# Nanobody mutations at the FZ domain of secreted frizzled-related protein 3

The target is the FZ domain of human secreted frizzled-related protein 3.

Target sequence: AACEPVRIPLCKSLPWNMTKMPNHLHHSTQANAILAIEQFEGLLGTHCSPDLLFFLCAMYAPICTIDFQHEPIKPCKSVCERARQGCEPILIKYRHSWPENLACEELPVYDRGVCISP

Starting nanobody, numbered sequentially rather than by an antibody scheme: QVQLQESGGGLVQPGGSLRLSCAASGFTIEDYASSWVRQAPGEGREWVSSISAYDGSTYYDDSVKGRFTIARDNVKNTLYLLMDSLKSDDTAVYYCTTAIKVRGTDHYRFVWGQGTQVTVSS

The predicted pose of the binder on its target:
């Protein structure tokens, strides 16, 4: 598929404007990605981590440039880990868990695959 | 060392014009896609415009389309934002940013300038 403009309102503050579906969560449309990312609005409002928004937007609306059109770049594992470290305690307090589809374990480190960080 | 430095901001009346500059050092600006992002007082950052590395394609937020122009001068290694028909809603600190490859790795990281203030008031 071709790159398309980012339509996720939460992600308008990020420095990229183009994304491509399917995303890293396998949503086939941005409409589905918008519905899914909305569940994190409350968590974002707690300001539990300065890295949470970047991480979510890099997963739900990955940057699409000519260089990354065929294999959208993933956030670096360290970004996920910082977001989780700050925000997972909030989720546990309210009897939720860090989502399995956002697990940090399979994300690239800087020397073992292409990744992006803020 | 890798740096971006913005300049050209200032106080301007509604309907006025400004040209912002973003001087790049430590890397070649034309090799990467670059963006302008702004932040109004008490608000989050807002993407404004981008220019592609590959073909120089330009992209604009709907709120600035037709009024702002992003450009690159590869000889001066500088990114520009030409702003026309300025409105009070354009008041913000303007940042340039580029995702560059960290030397010796496959890691990309955003480099940000320190920002330049644009104030539009009568």
């Amino acid at each position: 598929a071709a790159c398309e403009p980012v339509r996720i309102p939460l992600c308008k503050s990020l420095p990229w404007n183009m994304t491509k579906m399917p995303n890293h969560l396998h949503h086939s449309t941005q409409a589905n990605a918008i519905l899914a990312i909305e569940q994190f609005e409350g968590l974002l409002g707690t300001h539990c981590s300065p890295d949470l928004l970047f991480f979510l937007c890099a997963m739900y609306a990955p940057i699409c440039t000519i260089d990354f059109q065929h294999e959208p770049i993933k956030p670096c594992k360290s970004v996920c880990e910082r977001a989780r470290q700050g925000c997972e305690p909030i989720l546990i307090k309210y009897r939720h868990s860090w989502p399995e589809n956002l697990a940090c374990e399979e994300l690239p480190v800087y020397d073992r695959g292409v990744c992006i960080s803020p | 060392q890798v740096q971006l430095q913005e300049s050209g901001g200032g106080l301007v009346q509604p309907g006025g014009s400004l040209r912002l500059s973003c001087a790049a050092s430590g890397f070649t600006i034309e090799d990467y896609a670059s963006s302008w992002v702004r932040q109004a007082p008490g608000e989050g950052r807002e993407w404004v415009s981008s220019i592609s590395a590959y073909d120089g394609s330009t992209y604009y937020d709907d709120s600035v389309k037709g009024r702002f122009t992003i450009a690159r001068d590869n000889v001066k290694n500088t990114l520009y934002l030409l702003m026309d028909s300025l409105k009070s809603d354009d008041t913000a600190v303007y940042y340039c940013t580029t995702a560059i490859k960290v030397r010796g790795t496959d890691h990309y990281r955003f480099v940000w300038g320190q920002g330049t203030q644009v104030t539009v008031s009568s």

All structures and binding outcomes here are computational predictions, and none has been measured in an experiment.

## The CDR3 strand and CDR2 position 59

Round 1 tests His107Tyr in the binder's CDR3. The histidine lies against target Cys76, Tyr110, Cys115 and Ser117, and hydrogen-bonds to that serine. The mutation is computed to be unfavorable, so the starting design remains the incumbent. Tyrosine keeps the hydrogen bond but loses contact with Cys115, which suggests that its larger ring fits less well.

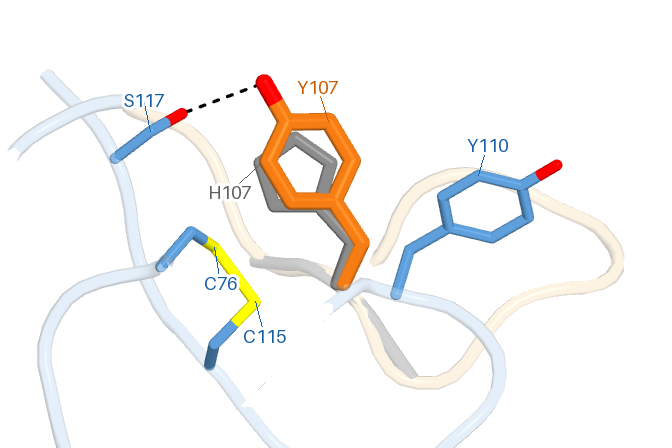
His107Tyr, with the old side chain in gray, the new one in orange, and target Cys76, Tyr110, Cys115 and Ser117 in blue. Here and below, any dashes link polar atoms that lie close in one sampled model; the discussion ignores those that don't recur across predictions.

Round 2 replaces the same ring with a flexible cation, His107Lys. This is also computed to be unfavorable. Lysine reaches target Cys76, Tyr110 and Cys115 but not Ser117, and binder Trp47 loses its backbone hydrogen bond to target Lys12. The site may need both a compact shape and a bond to the serine.

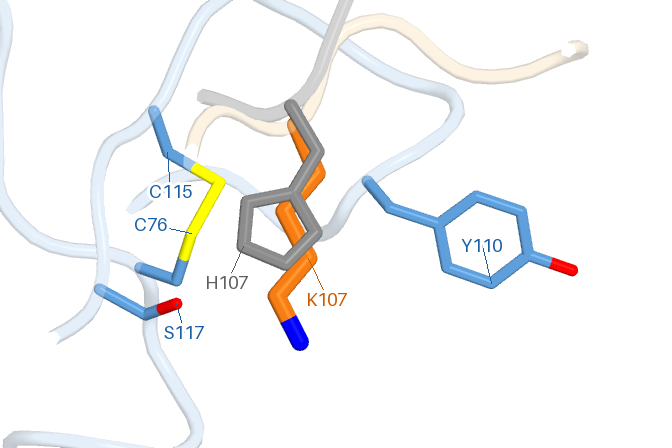
His107Lys beside target Cys76, Tyr110, Cys115 and Ser117.

In round 3 the mutation is Phe110Trp. The binder's phenylalanine sits among target Pro15, Trp16, Phe54, Ile116 and Pro118, with its backbone bonded to that of Ser117. The computed effect is neutral, and the incumbent stays. Tryptophan preserves these contacts and adds target Ile63, so this hydrophobic patch seems to accept a larger ring without rewarding it.

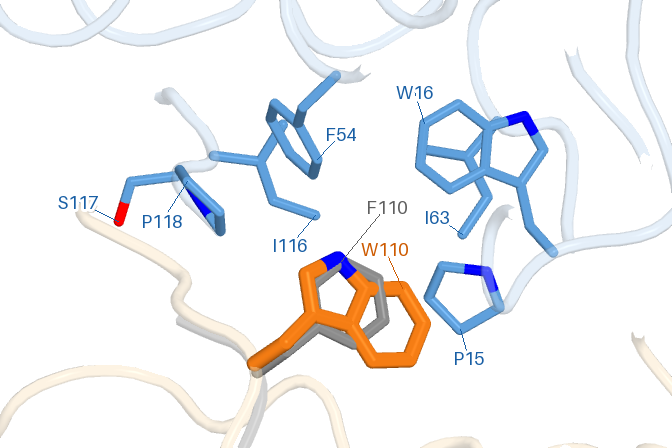
Phe110Trp among target Pro15, Trp16, Phe54, Ile63, Ile116 and Pro118.

Round 4 makes Tyr59Trp in CDR2, where the tyrosine rests against target Asn17 and Met18. The change is computed to be unfavorable and is dropped. Tryptophan retains only Met18, perhaps because the bulkier indole sits poorly beside the polar asparagine.

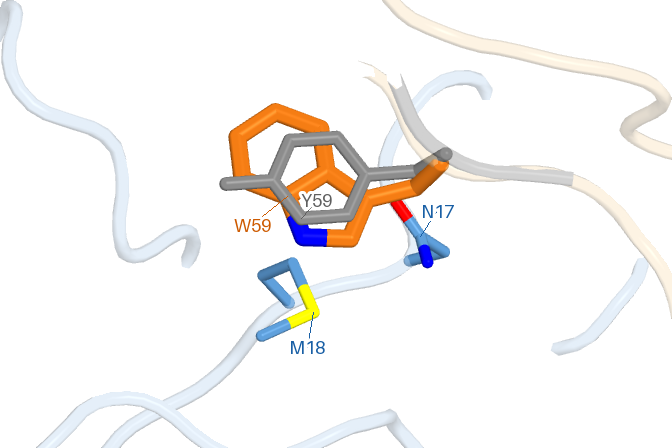
Tyr59Trp next to target Asn17 and Met18.

Round 5, Phe110Met, puts a flexible chain in place of the ring that meets the target's hydrophobic patch around Pro15 and Trp16. It is computed to be strongly unfavorable. Methionine loses Trp16 while keeping the other partners, and binder Trp47 loses its contacts with target Lys12 and Pro15. Since tryptophan is tolerated here, the likely requirement is a broad aromatic face, beyond hydrophobicity alone.

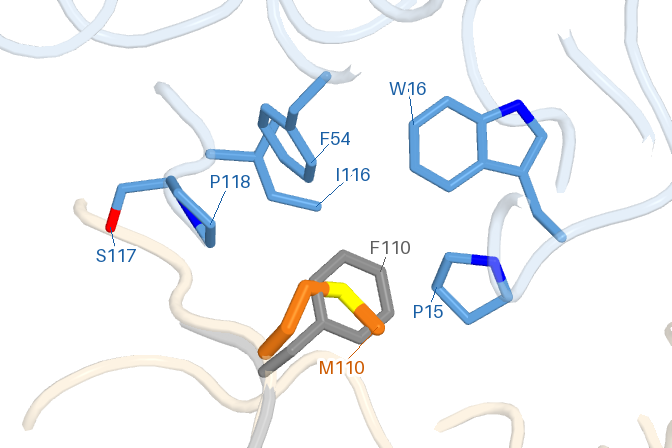
Phe110Met among target Pro15, Trp16, Phe54, Ile116 and Pro118.

Round 6 combines Asp31Leu/Asp106Asn. Binder Asp31, in CDR1, has no stable partner, while Asp106 touches target Val114 and pairs with the backbone of Cys115. Together they are computed to make little difference, and neither is kept. Leu31 only grazes target Asp67. Asn106 adds a backbone hydrogen bond to target Tyr110, but binder Phe110 loses its own to target Ser117, so gains and losses may cancel.

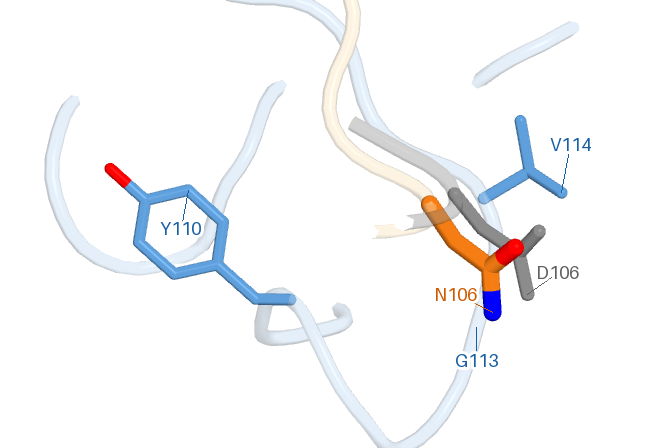
Asp106Asn with target Tyr110, Gly113 and Val114.

Round 7 introduces Tyr54Val/Tyr108Met. Binder Tyr54, in CDR2, makes no lasting contact. Tyr108 lies against target Phe68, Ile73, Val114 and Ile116, and its backbone pairs with Cys115 and Ser117. The result is computed to be neutral, leaving the incumbent in place. Met108 holds the backbone bonds but of the nonpolar partners keeps only Ile116. Val54 meets target Ile66 and Asp67, and binder residues 52 to 54 form hydrogen bonds to Asp67. A gain in CDR2 may offset a loss in CDR3, although neither mutation is tested alone.

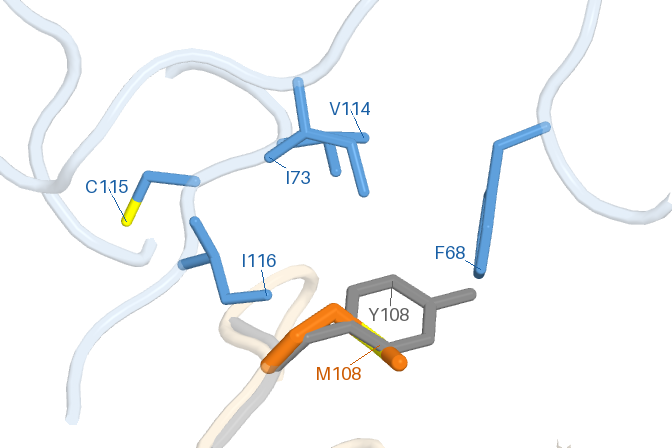
Tyr108Met with target Phe68, Ile73, Val114, Cys115 and Ile116.

Round 8, His107Gln, substitutes a neutral amide for the ring that bonds to target Ser117. The computed outcome is unfavorable. Like lysine, glutamine keeps target Cys76, Tyr110 and Cys115 and loses the serine. Binder Asp55 also comes close to the like-charged target Asp67. Polarity alone apparently cannot reproduce the geometry of histidine.

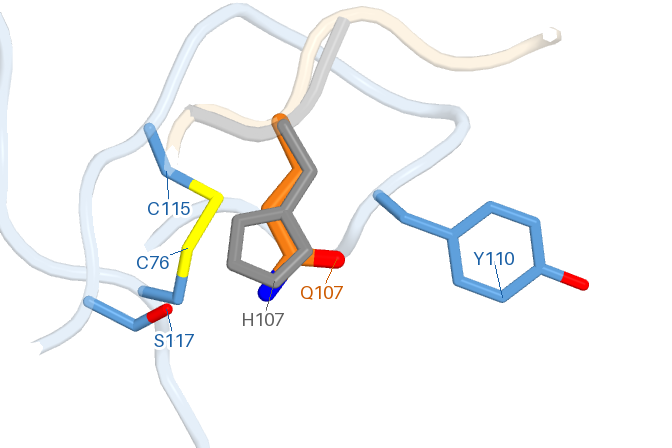
His107Gln beside target Cys76, Tyr110, Cys115 and Ser117.

## CDR1 and CDR2 at the target loop from Ile63 to Phe68

Round 9 applies Tyr54Lys to the CDR2 tyrosine that lacks a stable partner. It is computed to be slightly favorable, and this design becomes the incumbent. Lysine lies against target Asp67, while binder Ala33 and Ser52 gain contact with target Thr65. A positive charge plausibly suits the nearby aspartate, though no salt bridge appears.

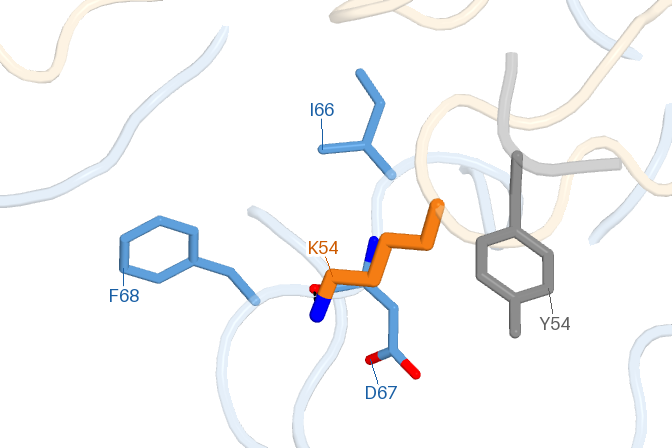
Tyr54Lys near target Ile66, Asp67 and Phe68.

Round 10 tries Ala33Met in CDR1, where the alanine now touches target Thr65 and Ile66. The mutation is computed to be favorable and is carried forward with Lys54. Methionine trades Ile66 for target Ile63 and keeps Thr65, and binder Trp47 regains a contact with target Pro15 that lapsed in the previous round. The longer side chain probably covers nonpolar surface that alanine cannot reach.

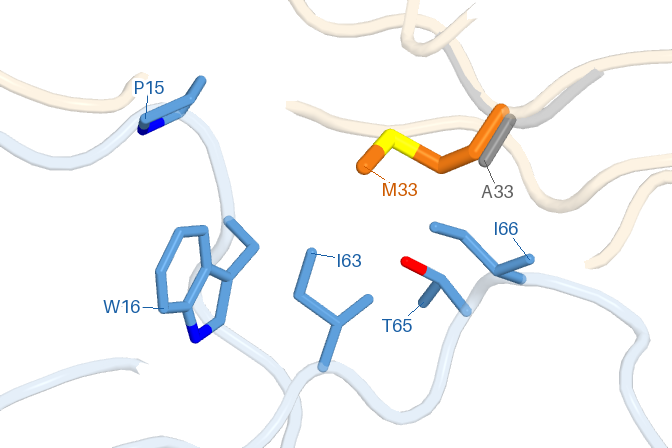
Ala33Met with target Pro15, Trp16, Ile63, Thr65 and Ile66.

## CDR3 along the target strand from Cys115 to Ser117

Round 11 pairs Ala99Leu/Asp106Asn. Binder Ala99 only brushes target Ile66 and Ile116, and Asp106 still meets target Val114 and the Cys115 backbone. The pair is computed to be favorable, and both join the incumbent. Leu99 settles against Ile116, while Asn106 keeps the aspartate's contacts. Elsewhere, binder Met33 loosens from target Thr65, and binder His107 from target Cys115. Better hydrophobic filling is a plausible reason, but removing a negative charge may also matter, and no variant separates the two.

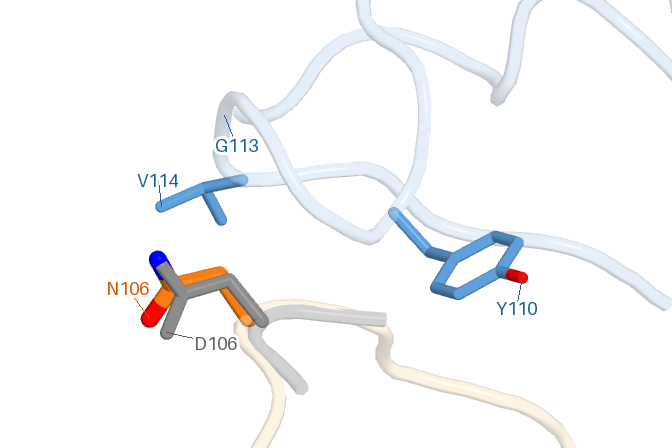
Asp106Asn alongside target Tyr110, Gly113 and Val114.

Round 12 repeats His107Tyr on this incumbent, whose histidine touches target Cys76 and Tyr110 and bonds to Ser117. Here it is computed to be slightly unfavorable, and histidine stays. Tyrosine keeps all of these interactions and adds close contact with Ser117, so the contacts do not explain the result.

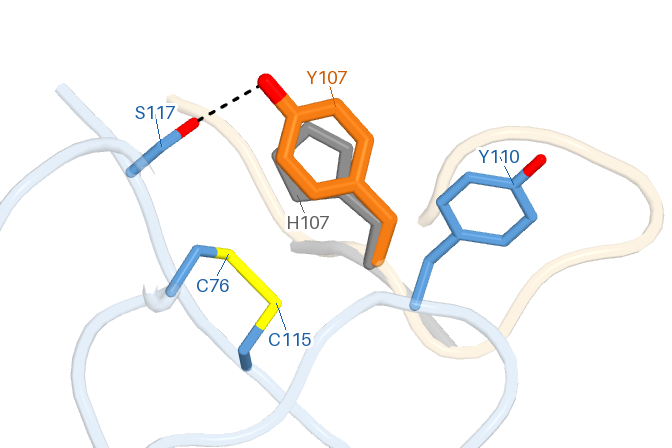
His107Tyr with target Cys76, Tyr110, Cys115 and Ser117.

## The interface rim and positions 33 and 107

Round 13 makes two conservative mutations, Ser57Thr/Arg109Lys. Binder Ser57 has no persistent contact, and Arg109 just skims target Ser117. The computed outcome is essentially unchanged, and the pair is set aside. Thr57 still has no partner and Lys109 only grazes target Ser117 and Pro118, so both are probably too peripheral for such small changes to matter.

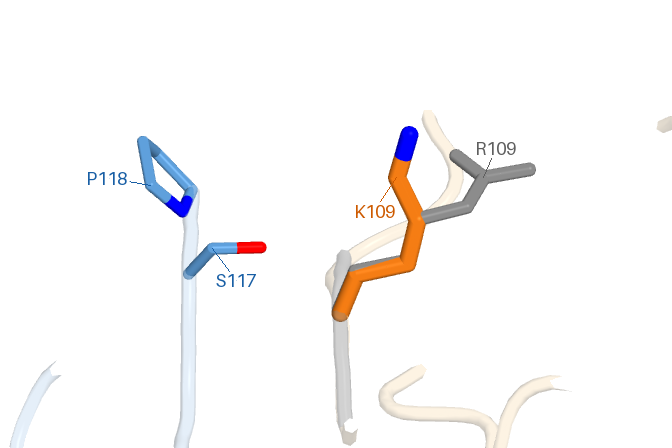
Arg109Lys near target Ser117 and Pro118.

Round 14 exchanges one cation for another with Lys54Arg. In the incumbent, the lysine rests against target Ile66. The swap is computed to be neutral, and lysine is retained. Arginine forms a salt bridge with target Asp67, which may do little more than repay the cost of removing water from the two charges.

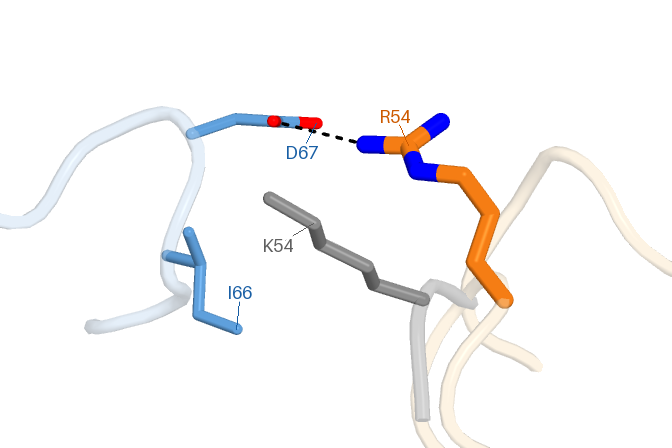
Lys54Arg with target Ile66 and Asp67.

Round 15 tests Met33Gln/His107Tyr. Binder Met33 now makes only light contact with target Pro15, Ile63 and Thr65, while His107 meets target Cys76, Tyr110 and Ser117. The combination is computed to be unfavorable and is discarded. Gln33 brushes the methionine's neighbors plus target Trp16, and Tyr107 sits as in round 12. Tyrosine alone costs only a little there, hinting that a polar residue at 33 adds to the penalty.

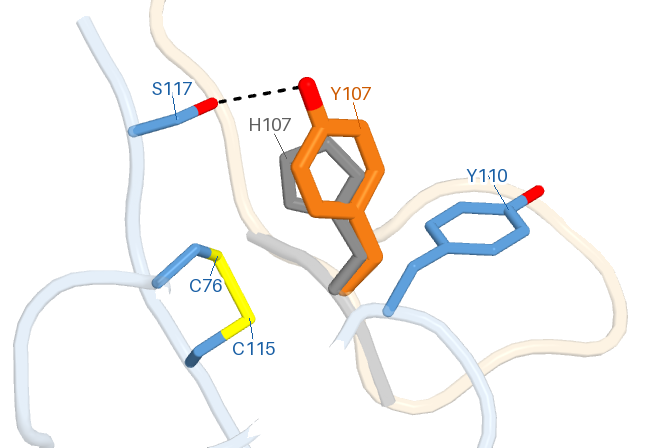
His107Tyr against target Cys76, Tyr110, Cys115 and Ser117.

## The whole interface

The best design is the incumbent from round 11, carrying Ala33Met/Tyr54Lys/Ala99Leu/Asp106Asn. It is computed to be far more favorable than the start, and its interface is predicted with confidence.

Final sequence: QVQLQESGGGLVQPGGSLRLSCAASGFTIEDYMSSWVRQAPGEGREWVSSISAKDGSTYYDDSVKGRFTIARDNVKNTLYLLMDSLKSDDTAVYYCTTLIKVRGTNHYRFVWGQGTQVTVSS

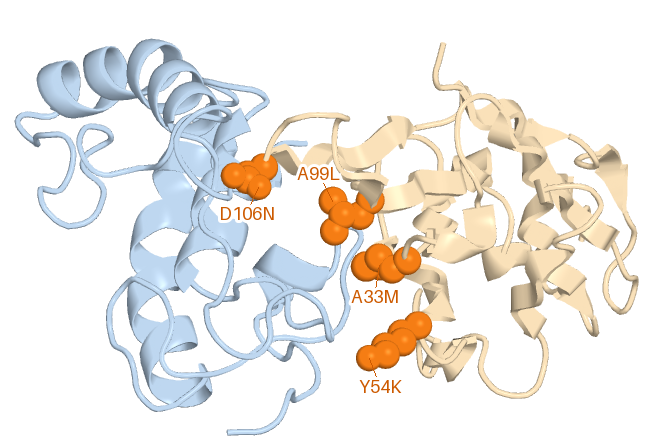
The final complex, with the target in pale blue, the binder in pale orange and the side chains that differ from the start as orange spheres.

The predictions favor a binder whose CDR3 backbone, at positions 106, 108 and 110, pairs with the target strand at Cys115 and Ser117. Binder Ser35, Val37, Trp47 and Trp112 gather around target Pro15, although no round tests them. At binder position 110 the preference is for an aromatic ring, either phenylalanine or tryptophan. At 107 it is for histidine, which is compact and bonds to target Ser117. Binder Tyr108 covers nonpolar surface beside the strand, but whether its ring is needed remains open.

The predicted gains lie around this core: a longer nonpolar side chain at 33, leucine at 99 together with asparagine at 106, and, more modestly, lysine at 54, where arginine does about as well. The predictions argue against methionine at 110, tryptophan at 59, and tyrosine, lysine or glutamine at 107.